Substitutions in a minibinder against a GNAT family acetyltransferase

The target is a Bacteroidota acetyltransferase of the GNAT family, or possibly one domain of it: MQAWHGKQVGQLLYEKAIQIARERELEYVWLGVWEENTRALRFYEKNGFSPFDKHIFKLGNDEQTDIMVKKSLK

The starting binder has 73 residues: SEISINYESEEVFFFFMFINALFELEEEEGEDEEISEEALRKQFLKAVKKYSDVEDVKKSAEKFFKMMLSFIQ

Folding the sequences together gives this model.
């Protein structure tokens, strides 16, 4: 059984997600990434995503800020 | 920049939430540590719920997670 290694698995899953997005003819993809999830932020930056907004979530007595990122598929 | 666009591509949305969960757990537990199934499930579902609290979406997320585990295990 192969163990989960975020970097390698993340890239494979990302490439699959983009394949599906292109098959469905999406013009862009976008998502939020928790600002403290620095590995994910770097991952999306390396894959051509650019930040375009911030969104604050209130989770109980805590607040979390997500960095909204997007990539054009054209 | 509409959040609703992800509804038309629910599968793509789930892939991204799964990826985010993997990286978040790797950052907390270290690159060489194995990530437990329960920790990953909790993180993935938390990420989905942050953006959609619809019951049908929750059910679809559970199915997606089981599919991913079956594929990788």
């Amino acid at each position: 059984m192969q163990a989960w290694h975020g970097k390698q698995v993340g890239q494979l899953l990302y490439e699959k997600a983009i394949q599906i997005a292109r098959e469905r003819e999406l013009e862009y993809v976008w998502l939020g990434v928790w600002e403290e999830n620095t590995r994910a932020l770097r991952f999306y930056e390396k894959n051509g995503f650019s930040p375009f907004d911030k969104h604050i979530f209130k989770l109980g007595n805590d607040e979390q800020t997500d960095i909204m990122v997007k990539k054009s598929l054209k | 920049s509409e959040i609703s666009i992800n509804y038309e591509s629910e599968e793509v949305f789930f892939f991204f939430m799964f990826i985010n969960a993997l990286f978040e757990l790797e950052e907390e537990e270290g690159e060489d540590e194995e990530i437990s199934e329960e920790a990953l499930r909790k993180q993935f579902l938390k990420a989905v719920k942050k953006y959609s609290d619809v019951e049908d979406v929750k059910k679809s997320a559970e199915k997606f997670f089981k599919m991913m585990l079956s594929f990788i295990q």

The site combines target helices, bearing L13, Y14, I20, R39 and Y44, with strands bearing V29, W30, L31, F57 and D66. The binder's first helix lies across both, while its second reaches target F57 and D66. Structures and binding effects here are all model predictions, and experiments might show otherwise.

We begin with F16H+E24D+E33G+I72V. Binder F16 sits among target Y14, V29, L31, Y44 and F49; binder E24 and I72 meet target W34 and W4, and loop residue E33 is free. With these substitutions, predicted binding is far weaker than for the starting design, our baseline. Histidine keeps most of those neighbors and hydrogen bonds to target Y44, but binder N20 loses its own bond to that tyrosine. A polar ring in a greasy pocket is the likeliest cost.

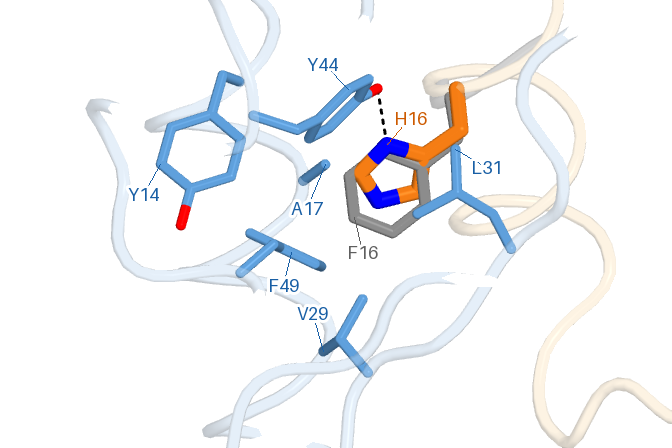
F16H among target Y14, L31, Y44 and F49, with the old side chain gray, the new one orange and target residues blue. These views use one predicted model apiece and draw its polar contacts as dashes; only those that persist from model to model count as bonds in the text.

E11N+V12E+F16R+K50E alters the same pocket residue, binder V12 beside target I20 and A21, and the salt bridges to target R24 and D66. Predicted binding deteriorates sharply. The binder cannot be placed reliably, though burying charges and removing salt bridges could both hurt.

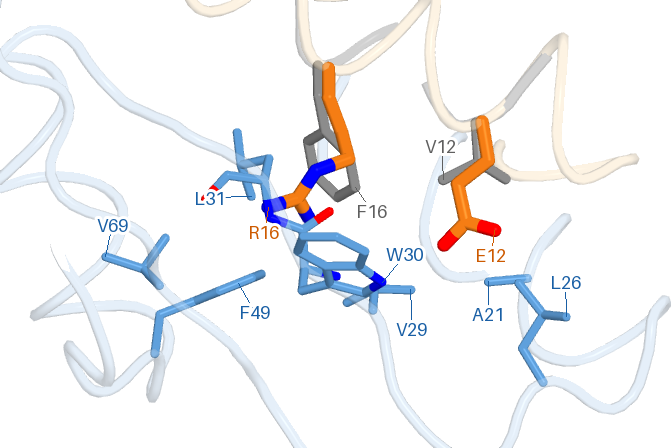
F16R and V12E, laid onto the earlier pose, near target A21, V29, L31 and F49.

In I3F+F23S+F71E, binder I3 starts against target W30, binder F23 spans target G6, K7, R39, A40 and F43, and binder F71 has no steady partner. The variant ties with the baseline on predicted affinity and is set aside. Serine retains target R39 and A40, while the new F3 only grazes the surface. The large ring at position 23 seems dispensable.

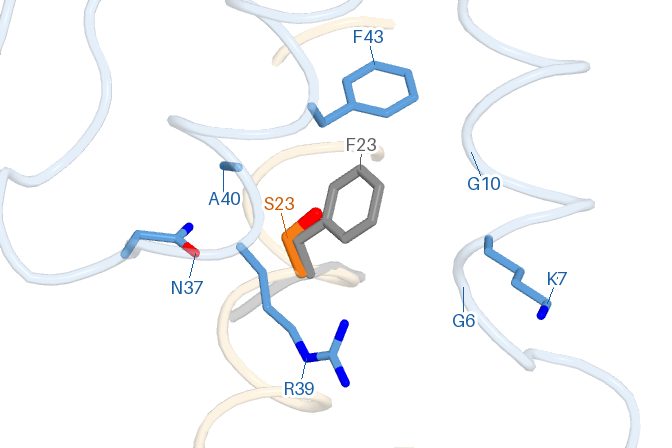
F23S beside target G6, K7, R39, A40 and F43.

E26L+E27Q+E29K changes the end of the first helix, where binder E26 touches target G6, binder E27 hydrogen bonds to target T38, and binder E29 is free. Predicted affinity improves, making this the baseline. The leucine adds contact with target R39, and the glutamine bonds to the target backbone at E36, T38 and R39. An amide can donate as well as accept hydrogen bonds, which may suit this backbone, though its contribution is not isolated.

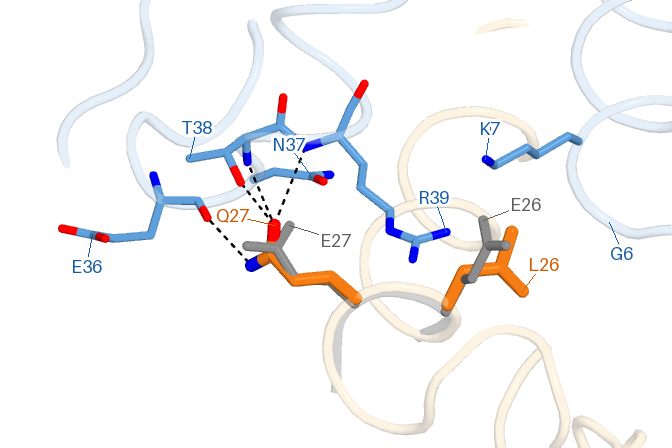
E27Q and E26L near target G6, E36, T38 and R39.

S9Y+F15L+E33A replaces a serine skimming target R24 and L26, a ring lying along target L13, K16, A17 and I20, and the free loop glutamate. The modelled complex is likely no tighter or looser, so the baseline stays. Tyrosine settles against target R24 and L26 while leucine loses target I20, perhaps an even trade.

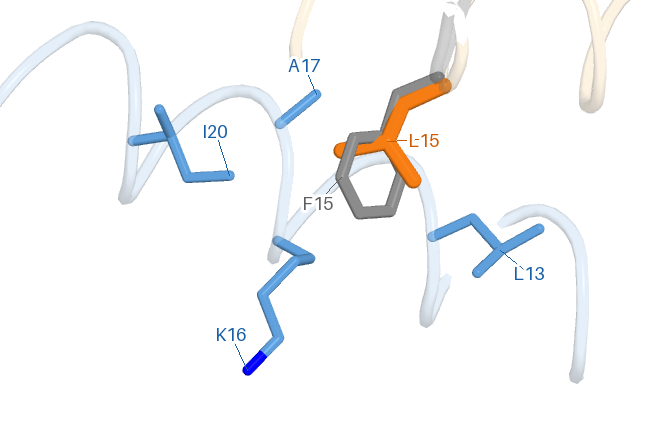
F15L along target L13, K16, A17 and I20.

F16Q+Q27W+K50I replaces the pocket phenylalanine, the backbone-binding glutamine and the lysine paired with target D66. The expected effect on affinity is severely detrimental. No trustworthy arrangement emerges, so the blame cannot be divided between lost nonpolar burial and lost polar bonds.

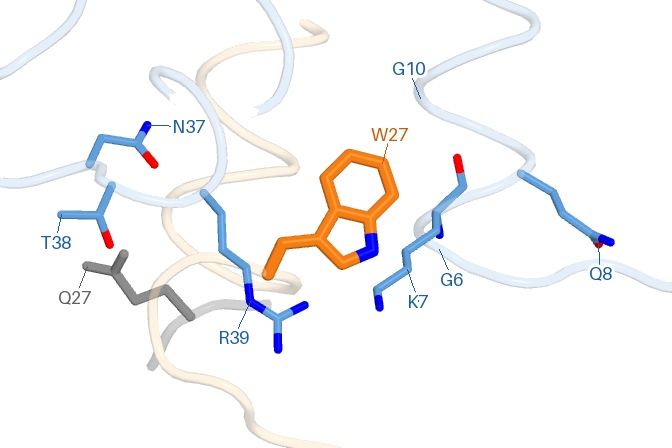
Q27W, laid onto the earlier pose, near target G6, N37, T38 and R39.

S1Y+I3H+F18Y+E24R changes two largely unengaged N-terminal residues, plus those resting on target L13 and W34. With these in place, computed binding is weaker. Binder Y18 and R24 keep their predecessors' partners, and binder E31 loses contact with target K7. The contacts do not really explain the decline.

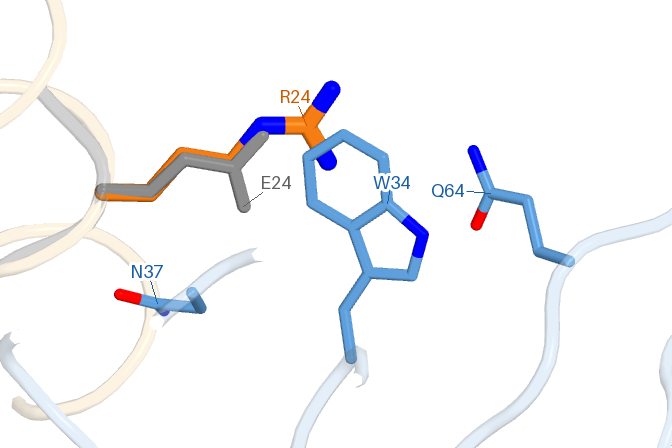
E24R near target W34, N37 and Q64.

Y7E+S9Y+F23S changes a free loop tyrosine, the serine near target R24 and L26, and the ring now against target G10, R39, A40 and F43. Predicted binding improves, and all three are carried forward. Binder Y9 lies against target L26, V29 and W30, bonding to the W30 backbone, while binder S23 hydrogen bonds to target R39. Both substitutions appeared in earlier ties without these bonds, so their value probably depends on context.

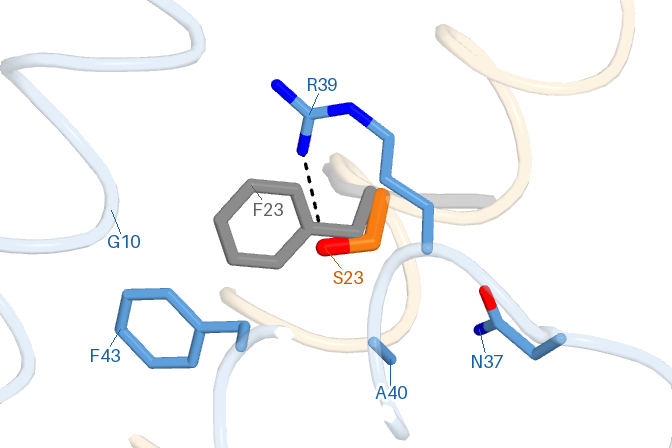
F23S among target G10, R39, A40 and F43.

In I3F+E38K+V54S, only binder I3 has steady partners, now target W30, H55 and M68. Against the baseline, the variant ties on predicted affinity and is not kept. The phenylalanine also reaches target F52, without evident benefit in this combination.

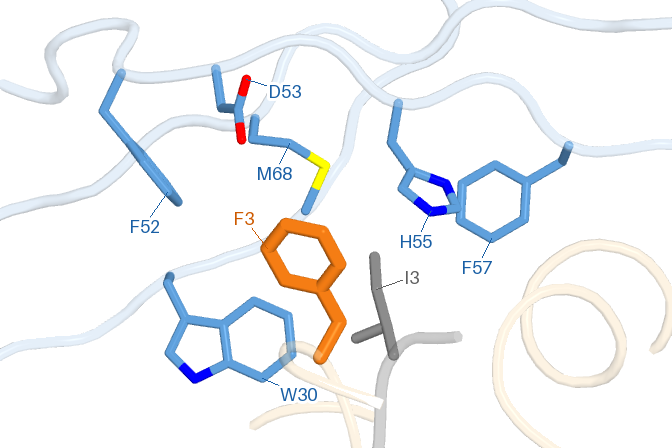
I3F beside target W30, F52, H55 and M68.

E11W+E33V+Y51V replaces the glutamate paired with target R24, the free loop glutamate, and a tyrosine that leans on target F57 and bonds to target G32 and D66. Predicted affinity is greatly reduced. None of the new residues holds a contact, and binder Y9 loses its backbone bond. Removing polar anchors on both helices probably accounts for this.

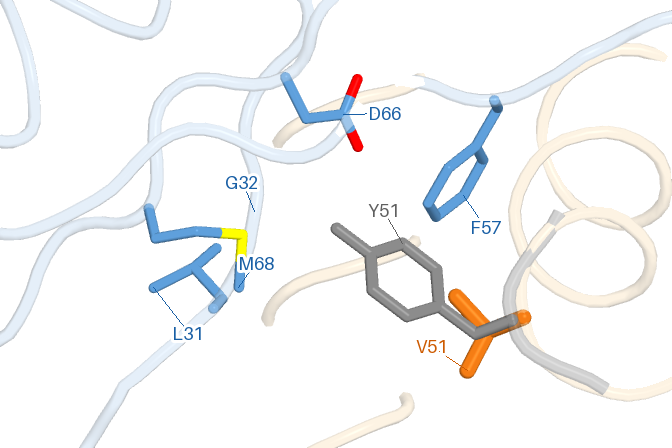
Y51V near target G32, F57 and D66.

I3F+S4N+E33A+E55P revisits the isoleucine on target W30, H55 and M68, along with a serine brushing target W30 and two free glutamates. The modelled complex is likely tighter, and becomes the baseline. The phenylalanine adds target F57, binder E2 bonds to target H55, and binder Y51 gains target M68 while losing its bond to target G32. Since I3F also appeared in ties, its companions may matter; proline might steady the start of the third helix.

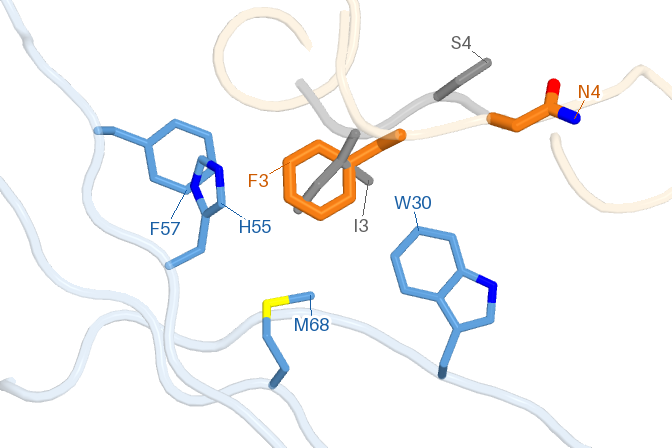
I3F and S4N near target W30, H55, F57 and M68.

E11V+F13W+F16M alters the salt bridge to target R24, a ring on target W30 and L31, and the pocket residue. The predicted effect is detrimental. Valine and tryptophan make only glancing contact, and methionine misses target V29 and F49. Hydrophobic character alone may not replace a good fit.

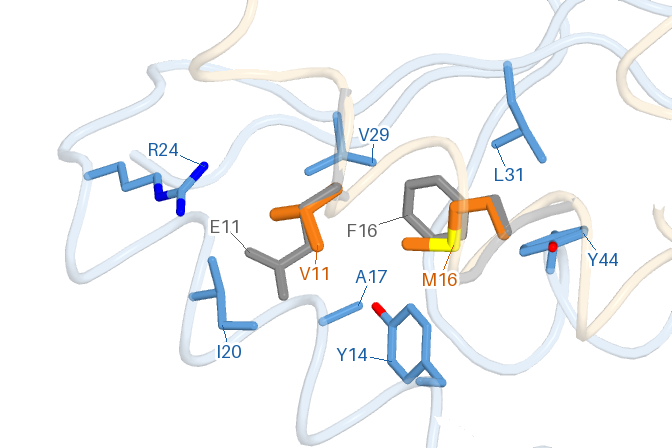
F16M and E11V near target Y14, R24, L31 and Y44.

I19V+E24F+Q27L changes the isoleucine on target L13, Y14 and F43, the glutamate on target W34, and the backbone-binding glutamine. With these in place, predicted binding is about the same, and the baseline stands. Valine keeps only target F43 and leucine forfeits the hydrogen bonds, but leucine still touches target N37 and R39, and phenylalanine covers target W34 and N37. New packing may offset the losses.

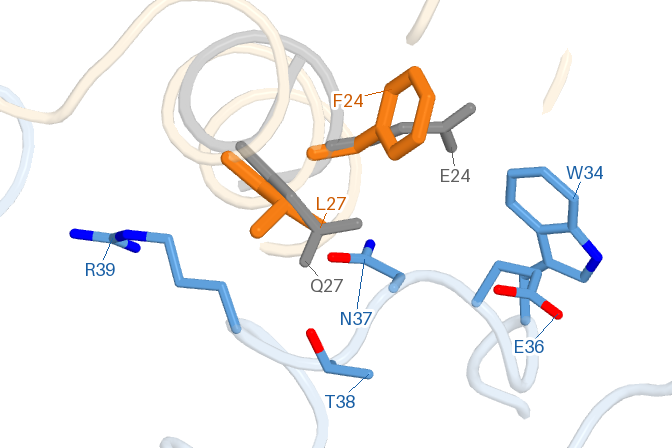
Q27L and E24F near target W34, N37, T38 and R39.

E2F+S23A+M68I replaces the residues bonded to target H55 and R39, and a third-helix methionine on target L13. Computed binding deteriorates. Alanine loses the bond, and binder F2 moves onto target W30, H55, F57 and M68 while binder F3 and I5 lose contacts. The neighboring rings may be competing for one patch.

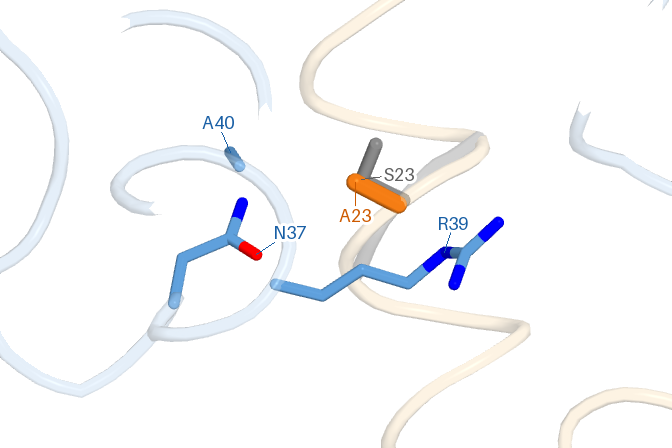
S23A beside target N37, R39 and A40.

E7Q+F15Y+F16I+Y51V changes a glutamate just reaching target R24, the ring along target L13 to I20, the pocket residue, and the tyrosine bonded to target D66. The variant loses heavily on predicted affinity. Binder Y15 keeps its partners, but isoleucine reaches only target L31 and Y44, and valine holds nothing. The shortened side chains at 16 and 51 are the natural suspects.

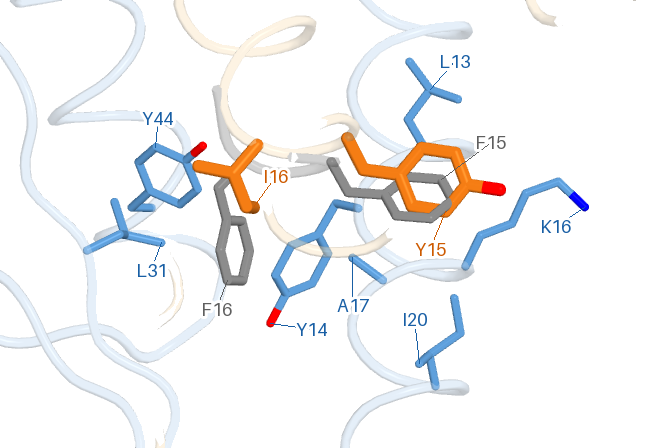
F16I and F15Y near target L13, Y14, I20, L31 and Y44.

F3Y+E8I+I19L involves the ring on target W30, H55, F57 and M68, the glutamate against target R24 and L26, and the isoleucine on target L13, Y14 and F43. Expected affinity is reduced. Tyrosine retains only target W30, binder I8 disengages, and leucine shifts to target G10 and Y14. A loosened N-terminal segment plausibly contributes.

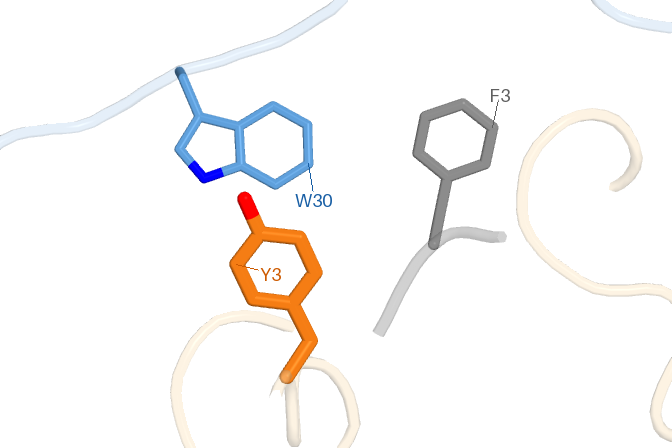
F3Y beside target W30, with the old binder laid onto the new pose.

V12N+L26E+Q27W replaces the valine on target I20 and A21, the leucine on target G6 and R39, and the backbone-binding glutamine. The modelled complex is likely much looser. Asparagine loses target A21, glutamate gives up target R39 but bonds to the target G6 backbone, and tryptophan turns to target W34. Lost nonpolar contact and withdrawal from target R39 could both be costly.

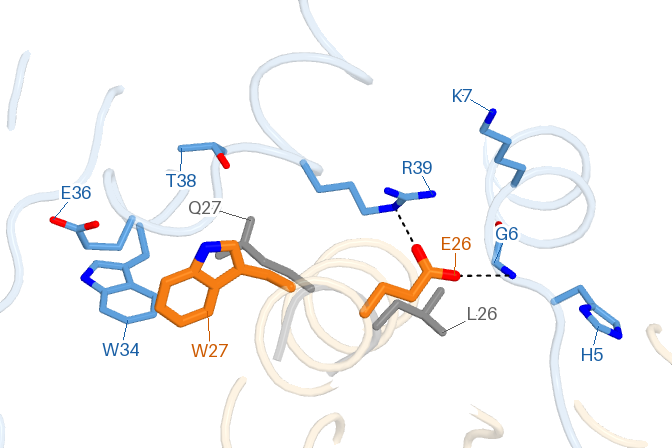
Q27W and L26E near target G6, W34, T38 and R39.

E2F+F15Y+M68I changes the glutamate bonded to target H55 and two residues touching target L13. No effect on affinity is expected, and the baseline is retained. Here binder F2 meets only target H55, and the other two keep their partners. The contrast with E2F+S23A+M68I points toward S23A as the earlier liability, although F15Y could be compensating here.

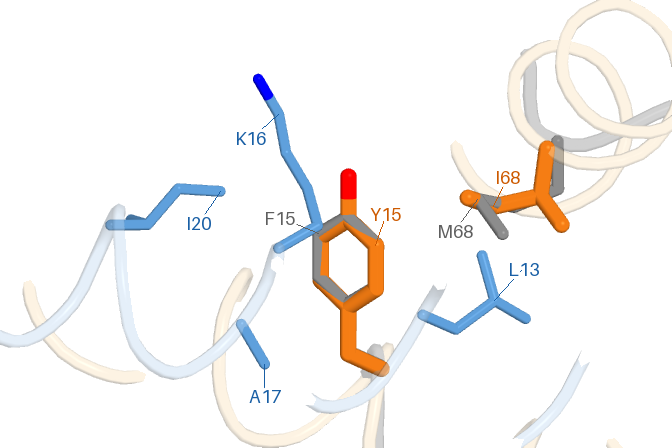
F15Y and M68I along target L13, K16, A17 and I20.

E8D+Y9F+Q27F+L69T alters the glutamate beside target R24 and L26, two side chains bonded to target backbone, and a free leucine. With these in place, predicted binding is weaker. Aspartate keeps only its backbone bond, binder F9 keeps its packing but cannot bond to target W30, and binder F27 turns to target W34. The missing hydrogen bonds are a plausible cause.

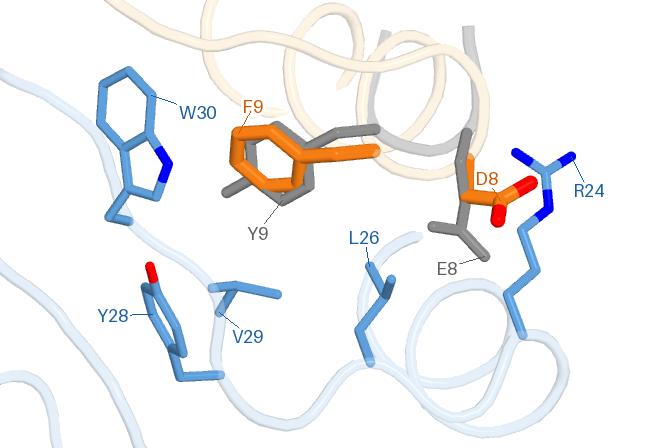
Y9F and E8D near target R24, L26, V29 and W30.

The best design combines E26L+E27Q+E29K, Y7E+S9Y+F23S and I3F+S4N+E33A+E55P, and is predicted to bind far better than the start, with a confidently modelled interface: SEFNINEEYEEVFFFFMFINALSELLQEKGEDAEISEEALRKQFLKAVKKYSDVPDVKKSAEKFFKMMLSFIQ

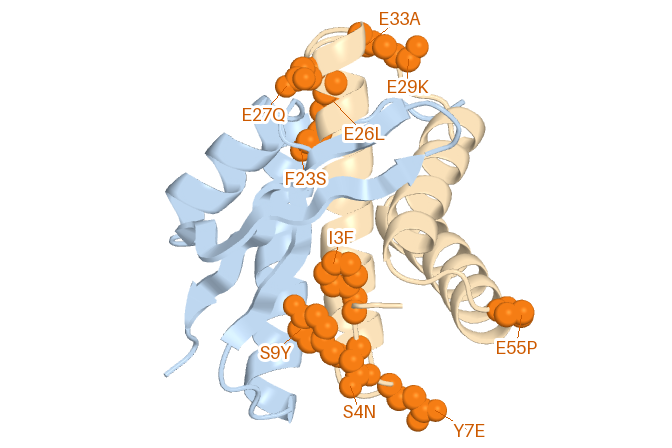
The final complex, with the target pale blue, the binder pale orange and side chains that differ from the start as orange spheres.

The predictions favor a first helix with a hydrophobic face, centered on binder F16 in the pocket of target Y14, V29, L31, Y44 and F49, and flanked by binder V12, F13 and I19. Every variant replacing F16, whether with a polar, charged or aliphatic residue, fares worse, though always alongside other changes. Binder position 15 appears more forgiving, with leucine and tyrosine each appearing in a tie.

Around that core, they favor well-placed polar groups: binder Y9 for the target W30 backbone, binder E11 for target R24, binder S23 for target R39, and binder K50 and Y51 for target D66. At the helix end, they favor leucine at 26 and glutamine at 27, against the target backbone from E36 to R39. Leucine at 27 is tolerated in one combination, whereas aromatic rings there appear only in losing variants. Phenylalanine at binder position 3 can cover the patch around target W30 and H55, given suitable neighbors. The changes to avoid are polar residues at binder positions 12 and 16, bulky rings at 27, and side chains at 11, 50 and 51 that give up their polar partners.